Client: My target is ribosomal protein bL21 from Planctomycetota: MYAIICDGGRQYKVTEGLLVDIDYRETAETGDSIEFDRVLAIGADTGLKLGHPNVSGAKVTAEVVGLEQGKKVFIQKFSRRKNYDARTGHRQKYTRIVIKSINA
My starting antibody Fv is: VH: QVQLVQSGAEVKKPGASVKVSCKASGYTFDDYFLSWVRQAPGQGLEWMGWILTDSDRTNYAQKLQGRVTMTTDTSTSTAYMELRSLRSDDTAVYYCARGSEGLYLFFPLWGRGTLVTVSS VL: DIQMTQSPSSVSASVGDRVTITCRASQGDSYGLAWYQQKPGKAPKLLIYAASRLQSGVPSRFSGSGSGTDFTLTISSLQPEDFATYYCQQASVKSQTFGGGTKVEIK
Where does it sit?

Consultant: Mainly on the target's strands, around Gly17 to Leu19, Glu63 to Glu68, and Arg96, Val98 and Lys100, with loop residue Glu16 alongside. Numbering is sequential along each chain. Everything I say about binding comes from computed structures, not measurements. Each candidate is compared with the template, the best design so far.

Client: Take heavy-chain Asp54→Pro + Leu105→Ile + light-chain Arg53→Tyr. Asp54 has no steady contact, Leu105 rests against target Val98 and Lys100, and Arg53 salt-bridges target Glu16. Keep or drop?

Consultant: Drop it; predicted binding suffers, with no reliable pose. Tyrosine cannot replace the salt bridge, though any of these substitutions could be responsible.

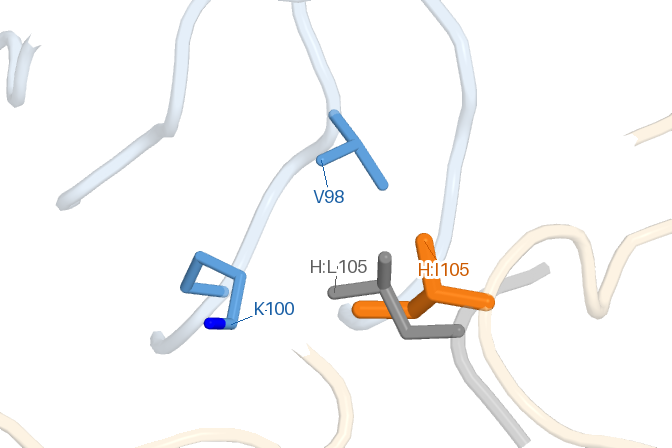
Heavy-chain Leu105→Ile near Val98 and Lys100, with the old side chain gray, the new orange and target residues blue. Each close-up shows one of several predicted models, with close polar atoms joined by dashes; the text follows the consensus of the predictions, so the two can differ.

Client: Heavy-chain Ser55 grazes target Glu68 and Arg96, heavy-chain Arg57 touches target Val65 and Gly66 and hydrogen-bonds Leu67's backbone, and light-chain Tyr31 meets target Glu16, Lys100 and Ser101. Does Ser55→Asp + Arg57→Glu + Tyr31→Asn strengthen the predicted hold?

Consultant: No, predicted binding gets much weaker, and the placement is uncertain. The added acids may repel target Glu68.

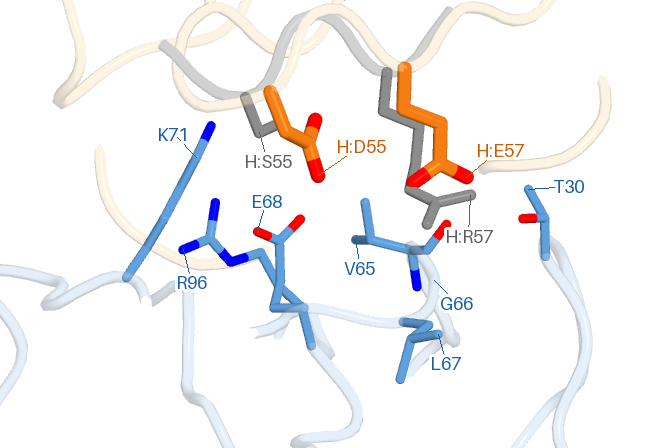
Heavy-chain Ser55→Asp + Arg57→Glu overlaid on the template's pose, near target Val65 to Glu68 and Arg96.

Client: Tell me whether heavy-chain Asp30→Ser + light-chain Ser30→Asn gains or loses predicted affinity. Neither original makes steady contact.

Consultant: It loses predicted affinity and has no dependable pose. The contacts don't explain why.

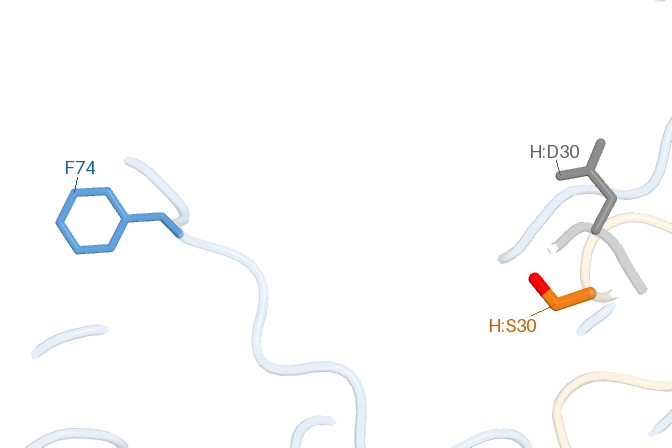
Heavy-chain Asp30→Ser, with target Phe74.

Client: Quick question: is light-chain Val93→Ser predicted to bind better? The valine touches target Glu63 and Val65, and its backbone hydrogen-bonds Glu63.

Consultant: No, it is predicted to bind far worse, without a settled pose. This template probably needs valine's nonpolar contact.

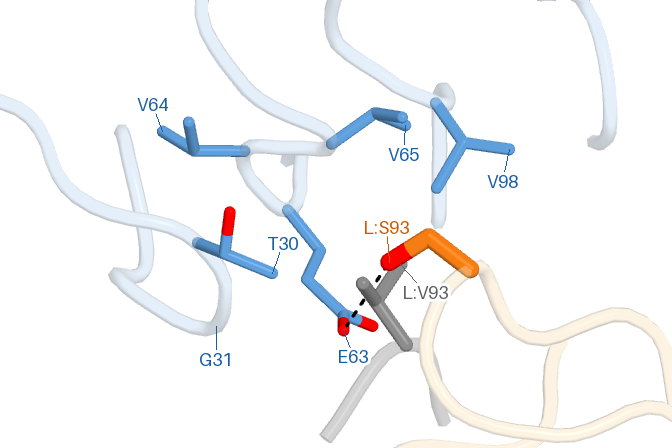
Light-chain Val93→Ser near target Glu63 to Val65.

Client: Would you keep heavy-chain Gly102→Asp + light-chain Ser30→Tyr? The glycine brushes target Glu16 and Gly17; the serine has no regular partner.

Consultant: Drop it; modelled binding suffers badly, and no clear pose emerges. Aspartate may repel target Glu16, but its effect isn't isolated.

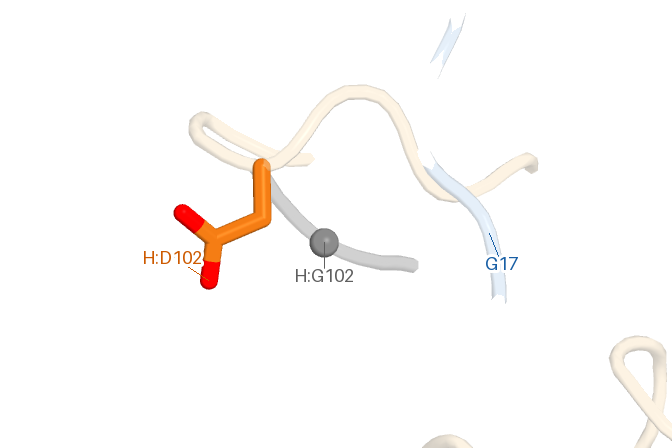
Heavy-chain Gly102→Asp beside target Gly17.

Client: Does light-chain Val93→Ala, trimming the side chain against target Glu63 and Val65, strengthen the modelled hold?

Consultant: No, computed binding gets much weaker, with no trustworthy placement. Alanine presumably gives up nonpolar contact and offers nothing in exchange.

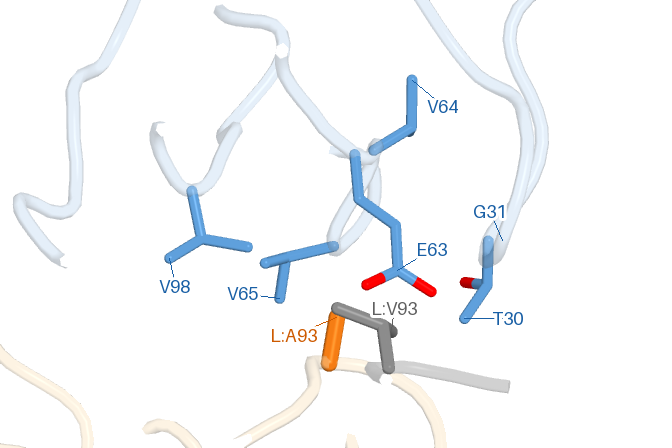
Light-chain Val93→Ala near target Glu63 to Val65.

Client: Does heavy-chain Leu103→His + Tyr104→Lys + light-chain Val93→Ser gain or lose computed affinity? Leu103 lacks steady contact, Tyr104 lies against target Gly17 and Leu19, and Val93 against target Glu63 and Val65.

Consultant: It gains predicted affinity and becomes the template. Heavy-chain His103 reaches target Glu16, while Lys104 lies along target Leu18 and Leu19 and bonds backbone to backbone with Gly17. Light-chain Ser93 keeps the backbone bond and Val65 contact, adding hydrogen bonds to target Glu63 and Val64's backbone. Heavy-chain Trp50 now meets target Val65, though light-chain Lys94 loses its bond to Glu63. Since serine alone fares badly, its value apparently depends on the heavy-chain changes.

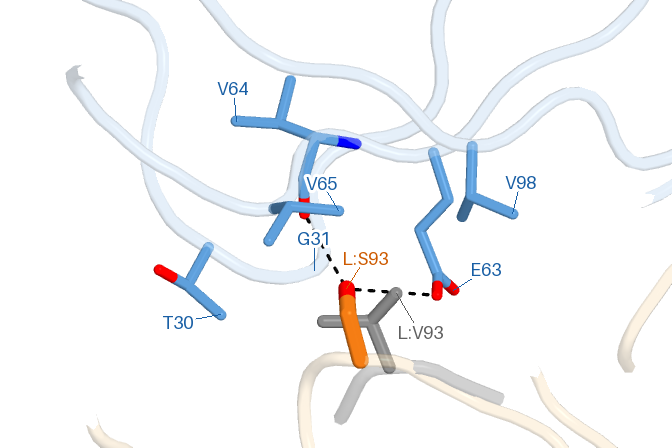
Light-chain Val93→Ser with target Glu63, Val64 and Val65.

Client: Is heavy-chain Asp30→Asn + Gly102→Ser expected to bind better? Asp30 has no steady partner; Gly102 skims target Glu16 to Leu18.

Consultant: Yes, predicted binding goes up, making this the template. Asn30 still has no steady partner, Ser102 skims the same residues, and heavy-chain Arg57 leaves target Val65, so the contacts don't explain the gain.

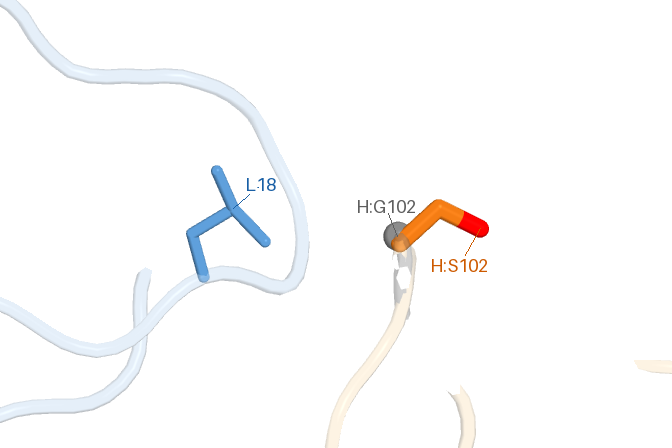
Heavy-chain Gly102→Ser beside target Leu18.

Client: Light-chain Ser93 hydrogen-bonds target Glu63 and Val64 and touches Val65. Keep or drop Ser93→Gly?

Consultant: Drop it; predicted binding suffers heavily, and the pose is unresolved. Glycine removes the bonding hydroxyl and may loosen the loop.

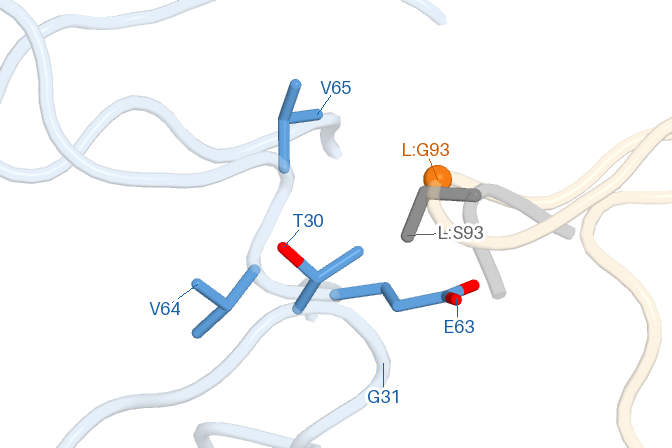
Light-chain Ser93→Gly near target Glu63 to Val65.

Client: Heavy-chain Ser55 now hydrogen-bonds target Glu68, and light-chain Tyr31 leans on target Lys100. Does Ser55→Gly + Tyr31→Arg strengthen the predicted hold?

Consultant: No, modelled binding gets far weaker, with no reliable pose. Losing the hydroxyl bond could hurt, as could placing a positive charge beside target Lys100.

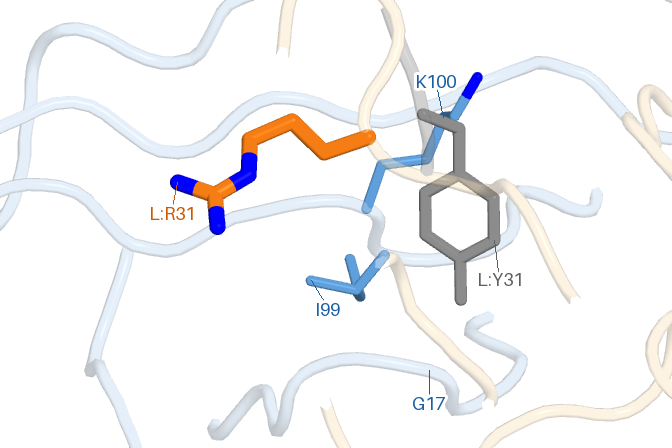
Light-chain Tyr31→Arg overlaid on the template's pose, near target Ile99 and Lys100.

Client: Tell me whether heavy-chain His103→Leu + light-chain Ser93→Val gains or loses. The histidine touches target Glu16 and Gly17; the serine bonds to target Glu63 and Val64.

Consultant: It loses predicted affinity. Leucine makes no steady contact, and valine keeps the backbone bond and packing but cannot form the hydroxyl's bonds. Heavy-chain Lys104 loses its bond to target Gly17, and Trp50 and Leu52 leave target Val65. Heavy-chain Arg57 regains target Val65 and light-chain Lys94 rebonds Glu63, apparently without compensating. Lysine at heavy-chain 104 seems to need at least one of the two replaced residues.

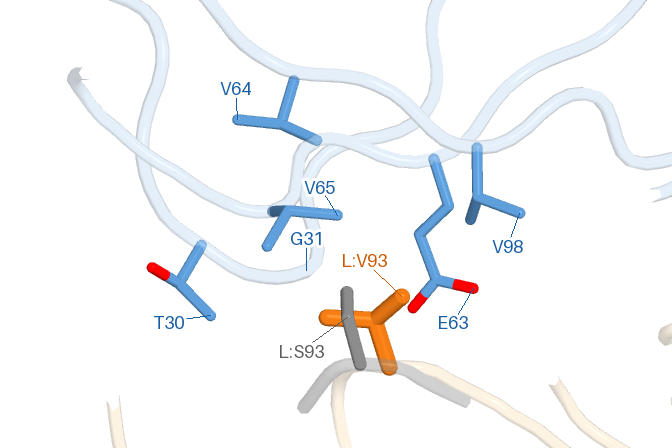
Light-chain Ser93→Val near target Glu63 to Val65.

Client: Is heavy-chain Arg57→Tyr + light-chain Ser30→Asn + Ser93→His predicted to bind better? Arg57 touches target Gly66, bonds Leu67's backbone and salt-bridges Glu68. Ser30 grazes target Lys100, and Ser93 bonds target Glu63 and Val64.

Consultant: No, it is expected to bind far worse, and its placement is unclear. Tyrosine forfeits the salt bridge, and histidine may crowd the strand.

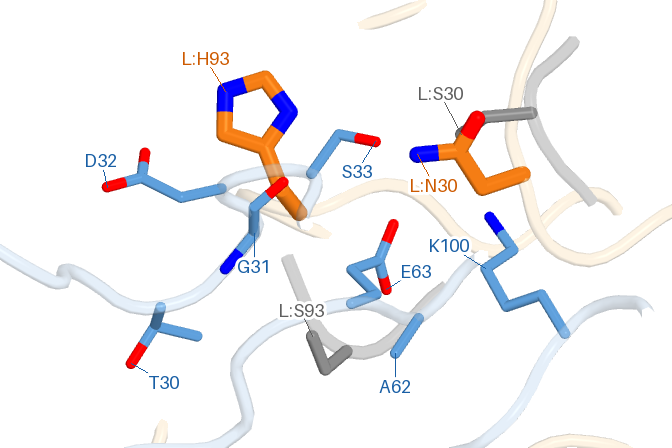
Light-chain Ser30→Asn + Ser93→His overlaid on the template's pose, with target Gly31, Glu63 and Lys100.

Client: Would you keep light-chain Ser93→Gln + Lys94→Thr? The serine bonds target Glu63 and Val64; the lysine rests on target Gly31.

Consultant: Drop it; computed binding suffers greatly, with no settled pose. Glutamine is polar but perhaps too long here, and threonine may fall short of target Gly31.

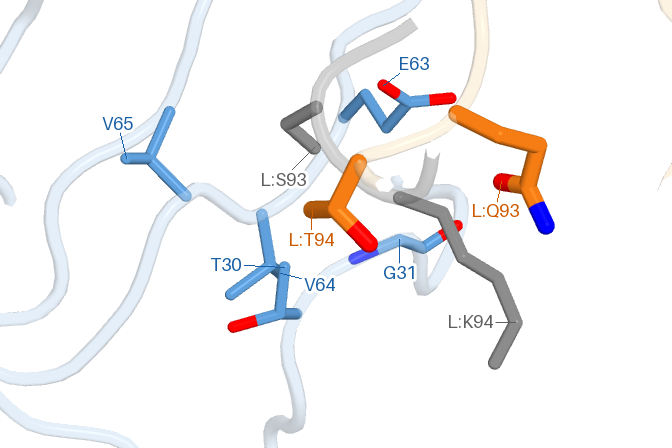
Light-chain Ser93→Gln + Lys94→Thr overlaid on the template's pose, near target Gly31 and Glu63.

Client: Does heavy-chain Glu101→Val + light-chain Ser93→Trp strengthen the modelled hold? The glutamate brushes target Leu18; the serine sits against target Glu63 to Val65.

Consultant: No, predicted binding gets much weaker, and no dependable pose emerges. Tryptophan is probably too bulky, though valine may contribute.

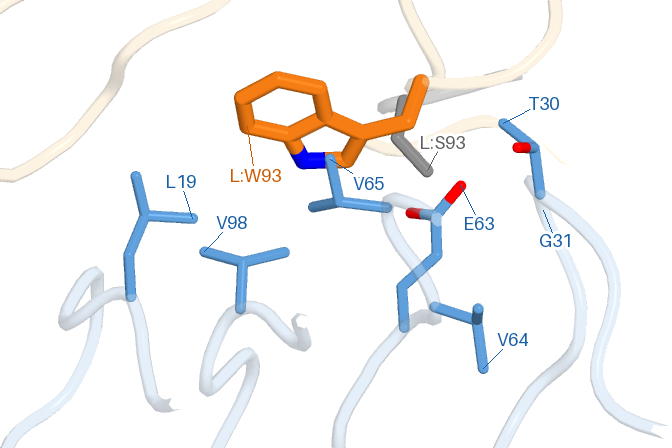
Light-chain Ser93→Trp near target Glu63 to Val65.

Client: Does heavy-chain Thr53→Pro + His103→Leu + light-chain Tyr31→Asn gain or lose? Thr53 lacks steady contact, His103 touches target Glu16 and Gly17, and Tyr31 target Lys100.

Consultant: It loses much of its predicted affinity, and the pose is uncertain. Removing the contacting rings could matter, or proline could distort its loop.

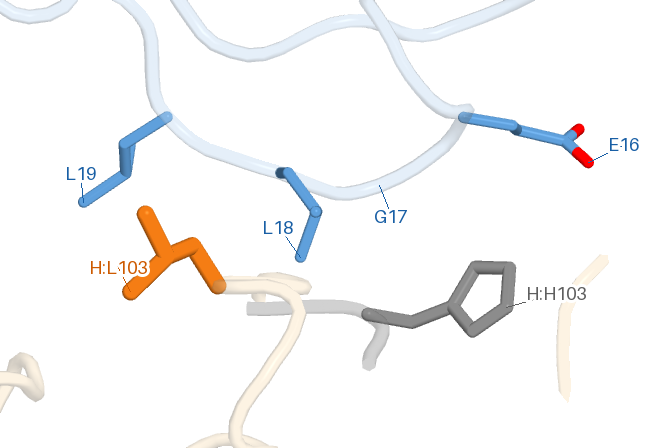
Heavy-chain His103→Leu overlaid on the template's pose, near target Glu16 to Leu19.

Client: Is heavy-chain Glu101→Leu + Leu105→Ile expected to bind better? Glu101 skims target Leu18, and Leu105 sits on target Val98.

Consultant: No, it is predicted to bind far worse, without a clear placement. Isoleucine's earlier branching may fit poorly, but it never appears alone, and the lost charge could matter too.

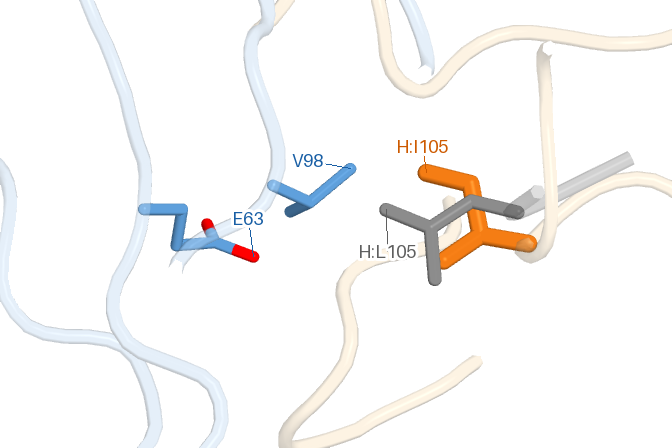
Heavy-chain Leu105→Ile overlaid on the template's pose, with target Glu63 and Val98.

Client: Keep or drop heavy-chain Tyr32→Asn? The tyrosine has no regular target contact.

Consultant: Keep it; predicted binding improves, and this becomes the template. Asparagine only grazes target Leu19, which hardly explains the gain; perhaps the smaller residue lets the loop settle.

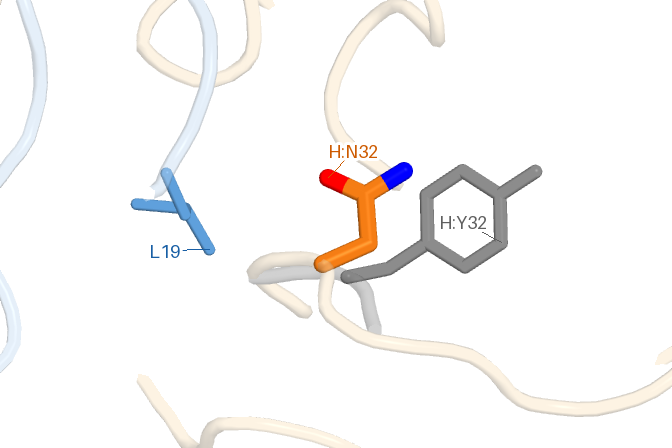
Heavy-chain Tyr32→Asn beside target Leu19.

Client: Heavy-chain Trp50 touches target Val65, heavy-chain Ser102 brushes target Glu16 to Leu18, and light-chain Arg53 salt-bridges target Glu16. Does Trp50→Gly + Ser102→Tyr + Arg53→Glu strengthen the predicted hold?

Consultant: No, modelled binding gets far weaker, with no trustworthy pose. Lost packing, crowding by tyrosine and repulsion from target Glu16 are all plausible causes.

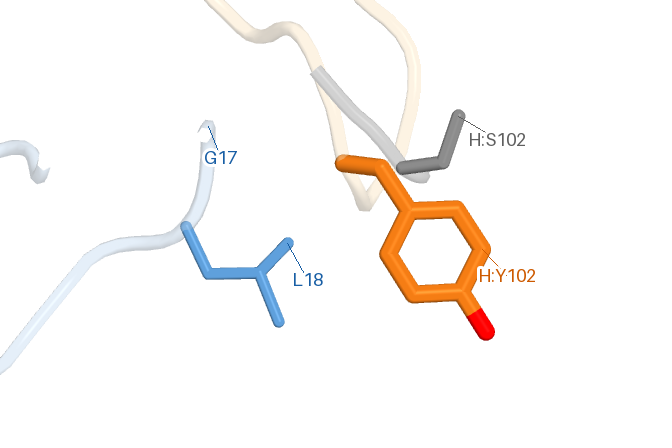
Heavy-chain Ser102→Tyr overlaid on the template's pose, near target Gly17 and Leu18.

Client: Which design is best overall?

Consultant: The one carrying heavy-chain Asp30→Asn + Tyr32→Asn + Gly102→Ser + Leu103→His + Tyr104→Lys + light-chain Val93→Ser. It is predicted to bind far better than the start, with a confidently modelled interface: VH: QVQLVQSGAEVKKPGASVKVSCKASGYTFNDNFLSWVRQAPGQGLEWMGWILTDSDRTNYAQKLQGRVTMTTDTSTSTAYMELRSLRSDDTAVYYCARGSESHKLFFPLWGRGTLVTVSS VL: DIQMTQSPSSVSASVGDRVTITCRASQGDSYGLAWYQQKPGKAPKLLIYAASRLQSGVPSRFSGSGSGTDFTLTISSLQPEDFATYYCQQASSKSQTFGGGTKVEIK

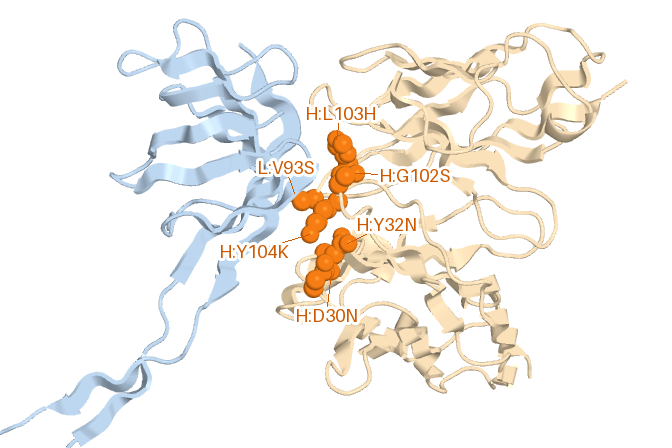
The final complex, target pale blue and binder pale orange, with changed side chains as orange spheres.

Client: What does this target want from a binder?

Consultant: The predictions favor nonpolar contact ringed by hydrogen bonds and complementary charges. Heavy-chain Phe33, Trp50 and Leu52 cover target Val65, and heavy-chain Leu105 covers target Val98. Light-chain Tyr31 lies against target Lys100.

Target Glu63 and Val64 suit a small hydroxyl at light-chain 93, supported by light-chain Ser92, provided heavy-chain His103 and Lys104 accompany it along target Gly17 to Leu19. Target Glu68 pairs with heavy-chain Arg57 and Ser55, target Glu16 with light-chain Arg53, and target Arg96 with heavy-chain Asp54.

The predictions disfavor glycine at light-chain 93 and, less certainly because those substitutions come in groups, bulk at that position, acids facing the target's glutamates, and removal of the contacting rings or arginines.